Design review of an antibody Fv against CKI1

The target, from the Arabidopsis thaliana histidine kinase CKI1: RVLVVDDNFISRKVATGKLKKMGVSEVEQCDSGKEALRLVTEGLTQREEQGSVDKLPFDYIFMDCQMPEMDGYEATREIRKVEKSYGVRTPIIAVSGHDPGSEEARETIQAGMDAFLDKSLNQLANVIREIESK

The starting Fv: VH: QVQLVQSGAEVKKPGASVKVSCKASGYTFKSYYMHWVRQAPGQGLEWMGYINPSGGSTKYHQNFKDRVTMTRDTSISTAYMELSRLRSDDTAVYYCARELYTGDVYSAFDIWGQGTTVTVSS VL: DIVMSQSPSSLSASVGDRVTITCKSSQSVLYSSDNKNYLAWYQQKPGKSPKLLIYWASTRESGVPDRFSGSGSGTDFTLTISSLQPEDFATYYCQQYYDYPTFGQGTKLEIK

Structure prediction before any mutation:
């Protein structure tokens, strides 16, 4: 189960289509960092109440870096704080419309993102394979 | 065969609520977002919102945000739309429609329910 | 919301005529990352639900006759019926799905 976080409607829908083509059956979408944080927090709370604490609400999160109010870096930091209480770590892939500068690359790492992917999504399968090899 | 079958017509008084059901068959219900669209008599189509049946997350158009609730029961492949505090201008045909992802093709709505007529009159 | 404006609101034509319906959006529905226009056309007959005809501005849905074609890009789009048949009497709607869906007001086609 995958979460796509992007304030841009068509970007979420196109990403969903590519994930479905790769065989992902369940793709969740949301349009803000705040909603992404809520979905992860609720998913972890529900799993704790059901005694399924070792399972993640999402197998991957594709997090757009630039969003209004709570951007992808801040959303990732907040998710990592919540996950620390549950002892879990969801793979979070940064998504951006341009190559990261050195400051953006540093912020990606400092926020706790696991990989980077541009919005063309041409490297989607390669990025997933790289994460799973670890 | 892919099909969306909606509940029957309803007559309501102003201030009441209505809950319309949409039962899916012929496809994996949890894999496709479900949208709700309404059409007042002699008028065009108005998008109300969507639900992801997988996790139950929703998005509502601002005009309905305070009055609409979209839910689903995945065990019976059924989506629901509830509209509260009904007014006479809520009289319309309410449709469920499936969002299409055939392969990597994101297209509009390929499959529509037959519609549910809701009449709000004093 | 992206506003969709159709023209004309209604028209009458004879069987065999070529008919053109236009649709304008208040902003571009072309997505630069895949170079596709997220614009659809629907046919709705009285008492029936809408039927998808065209998506991505110009791609026919399966089972739609060749006489239906879509064209245009960005903000200006056209549905063309090359040789009207009696069964084409209906109201036609454009719809963008580049953002949260919005529909044109409809074009009622009467055949005489």
């Amino acid at each position: 189960r995958v979460l796509v976080v992007d304030d841009n409607f068509i970007s979420r829908k196109v990403a969903t289509g590519k994930l479905k083509k790769m065989g992902v059956s369940e793709v969740e979408q949301c349009d803000s960092g705040k909603e992404a944080l809520r979905l992860v927090t609720e998913g972890l709370t529900q799993r704790e109440e059901q005694g399924s604490v070792d399972k993640l609400p999402f197998d991957y999160i594709f997090m757009d870096c630039q969003m209004p109010e709570m951007d992808g870096y801040e959303a990732t930091r907040e998710i990592r704080k919540v996950e620390k209480s549950y002892g879990v770590r969801t793979p979070i892939i940064a998504v951006s419309g341009h190559d990261p500068g050195s400051e953006e690359a540093r912020e990606t790492i400092q926020a706790g993102m696991d990989a980077f992917l541009d919005k063309s999504l041409n490297q989607l399968a390669n990025v997933i394979r790289e994460i799973e090899s670890k | 065969q892919v099909q969306l079958v909606q509940s029957g017509a309803e007559v309501k008084k102003p201030g009441a609520s209505v809950k319309v059901s949409c039962k899916a068959s012929g496809y994996t219900f949890k894999s496709y977002y479900m949208h709700w669209v309404r059409q007042a008599p002699g008028q065009g189509l108005e998008w109300m919102g969507y639900i992801n049946p997988s996790g139950g997350s929703t998005k509502y158009h601002q005009n309905f945000k305070d009055r609409v609730t979209m839910t689903r029961d995945t065990s019976i492949s059924t989506a629901y739309m509830e509209l509260s505090r009904l007014r006479s201008d809520d009289t319309a045909v309410y449709y469920c429609a499936r969002e299409l992802y055939t392969g990597d093709v994101y297209s509009a709505f390929d499959i529509w329910g037959q519609g549910t007529t809701v009449t709000v009159s004093s | 919301d992206i506003v969709m404006s159709q023209s004309p609101s209604s028209l009458s034509a004879s069987v065999g005529d070529r008919v053109t319906i236009t649709c304008k959006s208040s902003q571009s529905v072309l997505y630069s990352s895949d170079n596709k226009n997220y614009l659809a056309w629907y046919q709705q007959k009285p008492g029936k639900s809408p039927k998808l005809l065209i998506y991505w501005a110009s791609t026919r849905e399966s089972g739609v006759p060749d006489r239906f074609s879509g064209s245009g890009s960005g903000t200006d789009f056209t549905l063309t019926i090359s040789s009207l048949q009696p069964e084409d009497f209906a109201t036609y709607y454009c719809q963008q799905y580049y953002d949260y869906p919005t529909f044109g007001q409809g074009t009622k086609l009467e055949i005489k």

The site centers on a lysine-rich target helix running from F9 to K21. Light-chain tyrosines cover its hydrophobic beginning, heavy CDR-H3 lies along it, and heavy CDR-H1 and CDR-H2 reach the target's neighboring acidic stretch, E26 to D31. Numbering is sequential along each chain, and binder residues are labeled heavy or light.

All structures and outcomes here are computed from structure predictions rather than measured. Each candidate is built on and compared with the template, the best design so far.

Candidate 1 is heavy S31D+S57R+V105Y. In the starting Fv, heavy S31 hydrogen-bonds through its backbone to target K20, heavy S57 bonds to target E28, and heavy V105 has no stable contact. Predicted affinity is far lower. The complex cannot be placed reliably, so contacts offer no explanation.

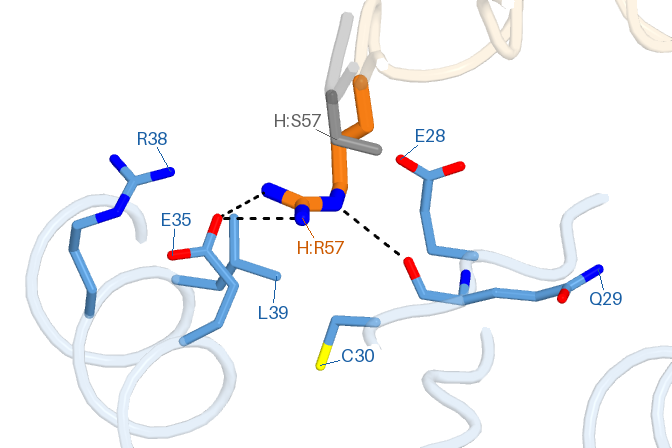
Heavy S57R, with the old side chain gray, the new one orange, and target E28, Q29, E35 and R38 among the residues in blue. The close-ups each come from a single predicted structure, whose polar contacts are dashed; the discussion ignores those that don't recur across predictions.

Candidate 2 makes heavy Y33S+S54Y+Y101H. The original residues touch, respectively, target Q29, target E26, and the target helix at T16, G17 and K20. It underperforms in silico. Heavy S33 bonds to target K13, heavy Y54 meets target R1 and E26, and heavy H101 sits against target K13 and T16. Losing the packing of two tyrosines may cost more than the new one returns.

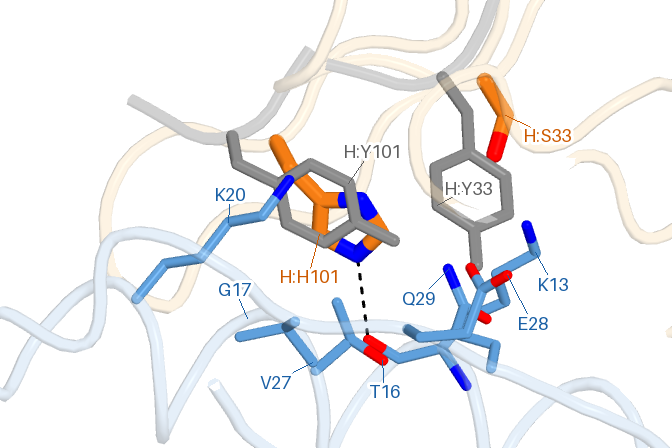
Heavy Y101H and Y33S with target K13, T16, G17, K20 and Q29.

Candidate 3 is heavy S31D+D104E, where the serine bonds to target K20 and the aspartate rests against target K21. Predicted affinity is essentially unchanged, and the starting Fv remains the template. The backbone bond survives and heavy E104 forms a salt bridge with target K21, apparently too little to lift this pair.

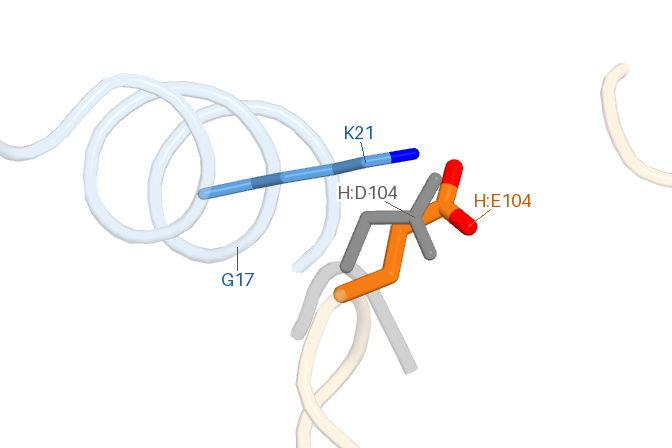
Heavy D104E with target G17 and K21.

Candidate 4 combines heavy K30T+D104E+V105Y. Heavy K30 pairs with target E26, heavy D104 lies against target K21, and heavy V105 has no regular partner. It outperforms the starting Fv in silico and becomes the template. Heavy T30 and Y105 make no lasting contact, but heavy E104 now bridges both target K18 and K21, and heavy Y106 gains contacts with target G17 and K20. A longer acid reaching two lysines is a plausible cause, though no single change is isolated.

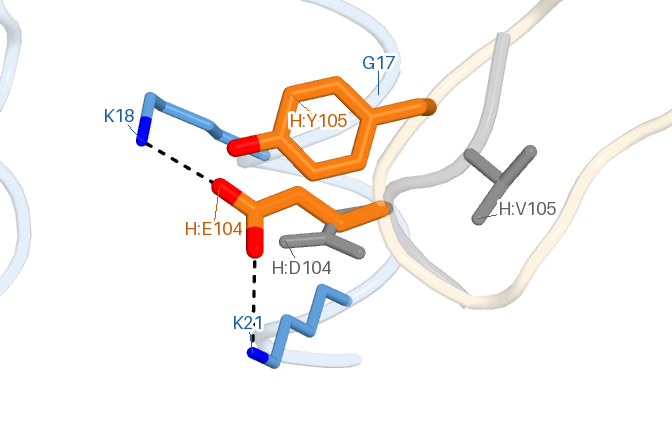
Heavy D104E and V105Y with target G17, K18 and K21.

Candidate 5 joins heavy T30K+L100G to light Y97W+P101Y. Of the old residues, only light Y97 reaches the target, grazing F9. This design is expected to be a stronger binder, and all four changes enter the template. Light Y101 packs against target F9, light W97 brushes target F9 and I10, and neither new heavy residue holds a contact. Heavy Y105 gains a bond to target K18, while heavy K59 loses its bridge to target D31. Added aromatic cover for target F9 may explain the gain, as might glycine letting CDR-H3 settle differently.

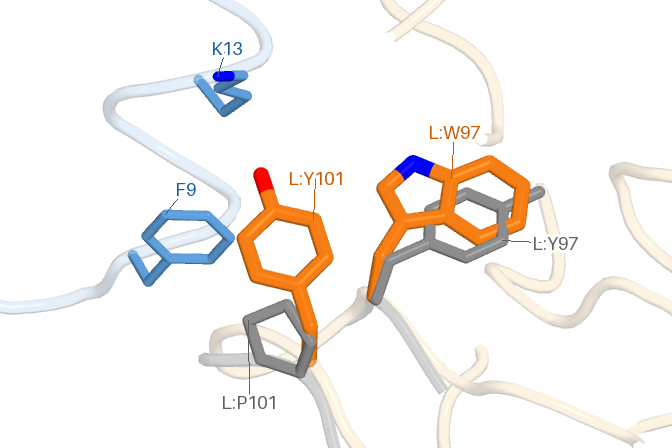
Light Y97W and P101Y with target F9 and K13.

Candidate 6 is heavy K30T+S57R with light Y100W. Heavy K30 is unengaged, heavy S57 grazes target E28, and light Y100 covers target F9 while bonding to target R12. The set is predicted to be harmless, without benefit, and is dropped. Heavy R57 bonds to the target Q29 backbone and pairs with target E35, but lies near positively charged target R38. Light W100 keeps the packing and loses the hydrogen bond. Gains and losses may cancel.

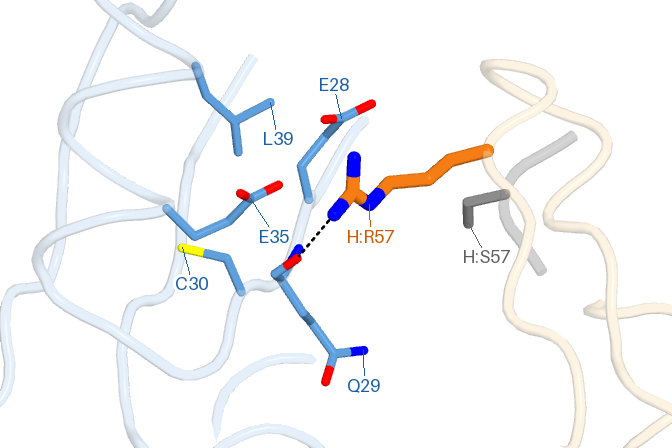
Heavy S57R with target E28, Q29 and E35.

Candidate 7 carries heavy S31D+S57R+S107V and light N35D. Heavy S31 bonds to target K20, heavy S57 skims target E28, and the other two lack stable partners. It matches the template in silico and is not kept. The backbone bond persists, and heavy R57 pairs with target E28 close to target R1, whose like charge may offset the attraction.

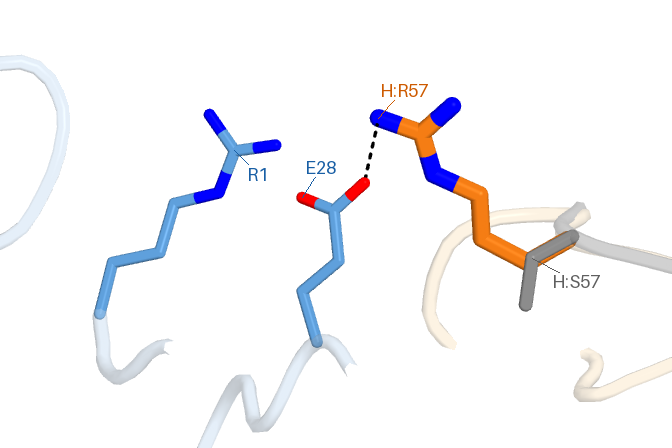
Heavy S57R with target R1 and E28.

Candidate 8 makes heavy S31W+E104Q and light Y100W. Heavy S31 bonds to target K20, heavy E104 bridges target K18 and K21, and light Y100 meets target F9 and R12. The result is expected to be a weaker binder. Heavy W31 adds packing against target S25, and light W100 again loses target R12. Heavy Q104 has no stable contact, and heavy Y101 lets go of target G17 and K21. The missing negative charge is the likeliest cause, since it appears to secure the loop to the helix.

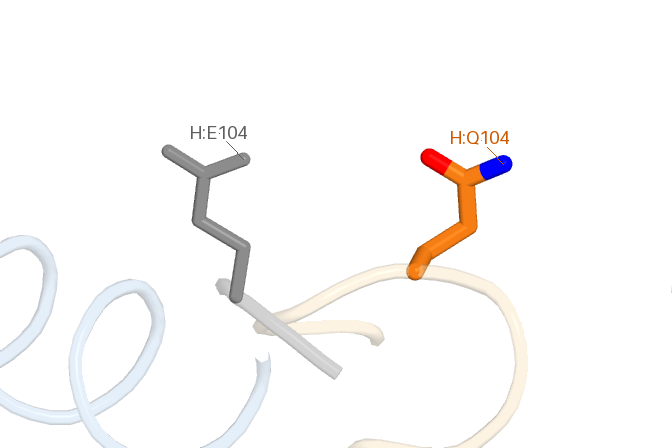
Heavy E104Q, with the old binder laid onto the new pose and no target residue near enough to draw.

Candidate 9 is heavy S31D+S57R with light N35D, replacing the serines at target K20 and E28 and an unengaged asparagine. Predicted affinity stays level, so the template stands. Heavy R57 bridges target E28 but sits near both target R1 and R38, which again suggests that repulsion offsets the salt bridge.

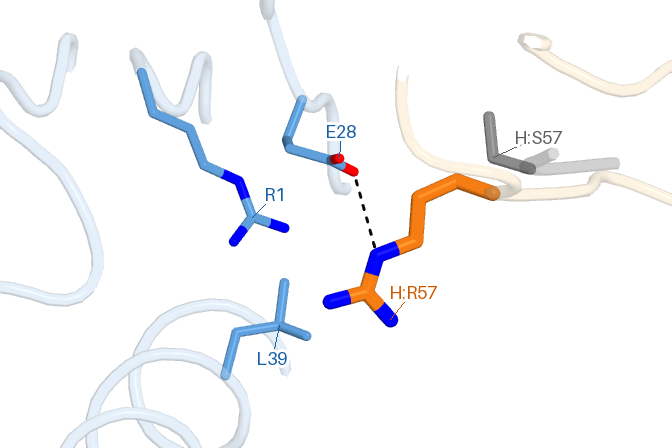
Heavy S57R with target R1, E28 and L39.

Candidate 10 is heavy S31D+K59S+S107V. Among these, only heavy S31 has a regular contact, its backbone bond to target K20. The combination is predicted to be slightly helpful and becomes the template. Heavy D31 keeps that bond and the other two remain unengaged, so contacts do not explain the small gain. A more negative binder may suit the lysine-rich helix.

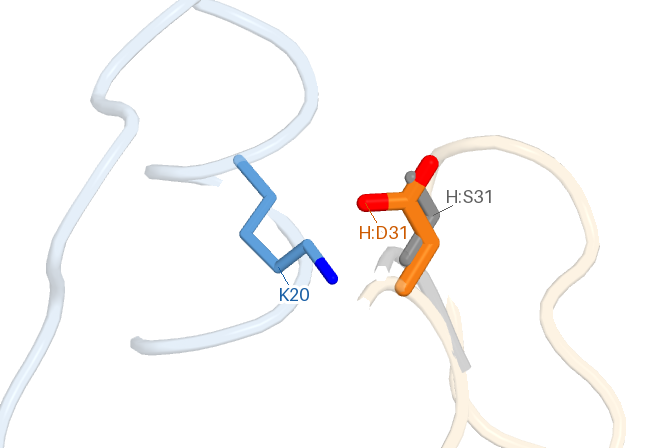
Heavy S31D with target K20.

Candidate 11 makes heavy K30T+S57Y+S59K, at positions that have no stable contact in the template. It underperforms in silico. Heavy Y57 packs against target E28 and bonds to the target Q29 backbone, and heavy K59 bridges target D31. However, heavy E104 loses its backbone bond to target K18, and heavy Y105 its packing there. Contacts on the acidic stretch may come at the expense of fit along the helix.

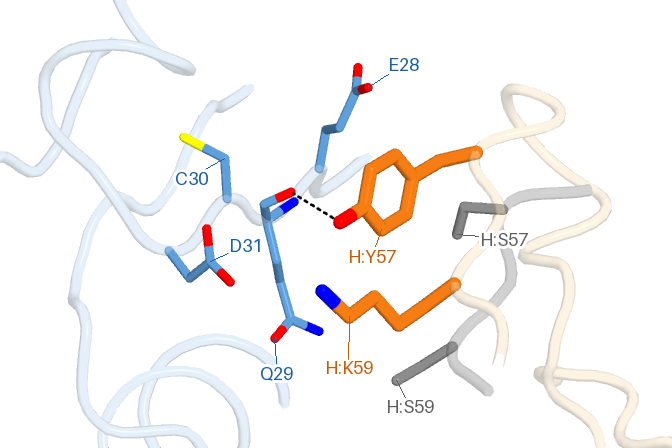
Heavy S57Y and S59K with target E28, Q29, C30 and D31.

Candidate 12 is heavy K30T alone, replacing a lysine without a lasting partner. The change is predicted to be harmless but is not carried forward. Threonine is equally unengaged, which suggests that the previous loss came from heavy S57Y, S59K or both.

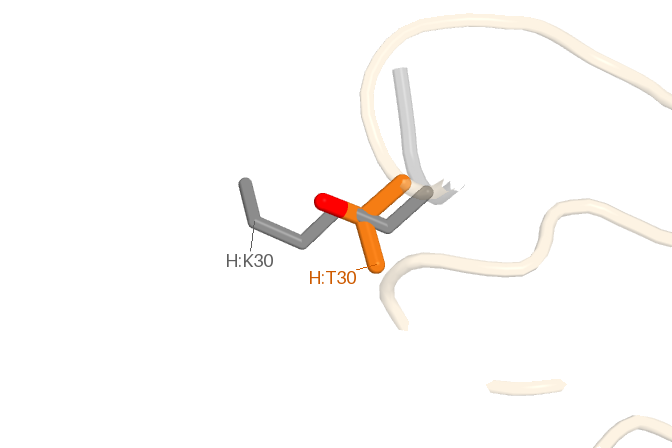
Heavy K30T, with no target residue near enough to draw.

Candidate 13 pairs heavy D31E with light W97I. The aspartate bonds through its backbone to target K20, and the tryptophan brushes target F9 and I10. Predicted affinity is lower. Both new residues keep those contacts, but heavy E104 loses its bridge to target K21, and heavy E104 and Y105 lose hydrogen bonds to target K18, while contacts form at target E26 to E28. The bulky tryptophan may support CDR-H3, although the two changes cannot be separated.

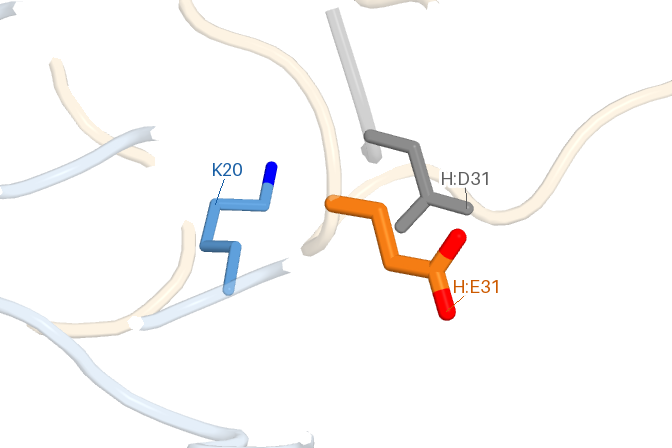
Heavy D31E with target K20.

Candidate 14, heavy Y105V, removes a tyrosine that packs against and bonds to target K18. It performs about as well in silico, and the template keeps its tyrosine. Valine makes no stable contact, so the tyrosine's interactions seem dispensable, perhaps because heavy E104 already holds that lysine.

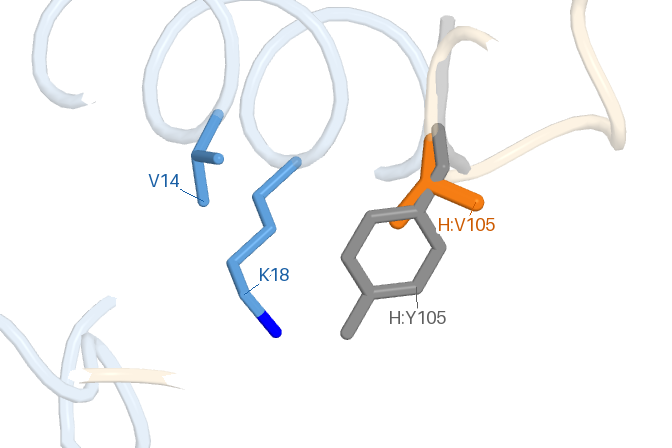
Heavy Y105V with target V14 and K18.

Candidate 15 is heavy K30T+S59R, where neither old residue engages the target. Predicted affinity hardly moves, and the template stays. Neither new residue finds a partner, which probably accounts for the lack of effect.

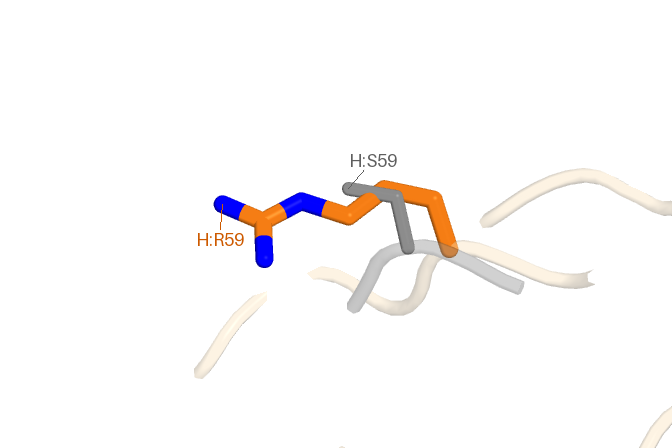
Heavy S59R, with no target residue near enough to draw.

The best design is candidate 10, which has a confidently modelled interface and far higher predicted affinity than the start. It carries heavy S31D+K59S+L100G+D104E+V105Y+S107V and light Y97W+P101Y.

Its sequence: VH: QVQLVQSGAEVKKPGASVKVSCKASGYTFKDYYMHWVRQAPGQGLEWMGYINPSGGSTSYHQNFKDRVTMTRDTSISTAYMELSRLRSDDTAVYYCAREGYTGEYYVAFDIWGQGTTVTVSS VL: DIVMSQSPSSLSASVGDRVTITCKSSQSVLYSSDNKNYLAWYQQKPGKSPKLLIYWASTRESGVPDRFSGSGSGTDFTLTISSLQPEDFATYYCQQWYDYYTFGQGTKLEIK

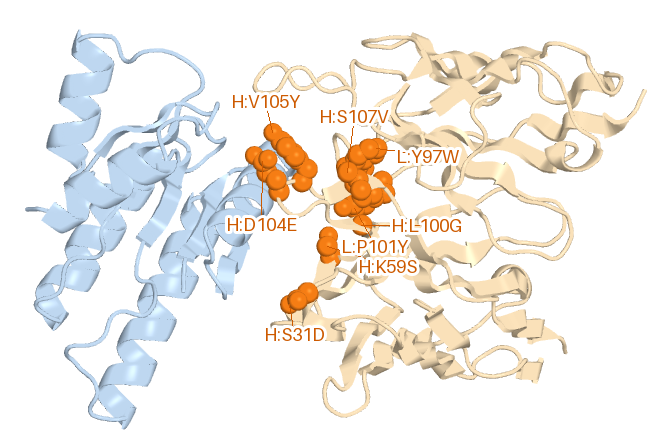
The final complex, with the target pale blue, the binder pale orange and side chains that differ from the start as orange spheres.

The predictions favor a binder that holds both ends of the target helix. Around target F9 and I10 they favor aromatic side chains: light Y31, Y38, Y98, Y100 and Y101, with light W97 alongside. In the middle, heavy E99 pairs with target K13, and heavy Y33, Y101 and Y106 cover the helix from target K13 to K20. At the far end they favor glutamate at heavy 104, reaching target K18 and K21. Heavy 31 bonds to target K20 through its backbone, and serine or aspartate suits it.

Heavy 30 and 105 tolerate the alternatives tried, and extra contacts from heavy 57 and 59 to the acidic stretch bring no predicted gain. Although the evidence comes from combined changes, the predictions argue against neutralizing heavy 104, enlarging heavy 31 beyond aspartate, and shrinking the aromatics at heavy 33, heavy 101 or light 97.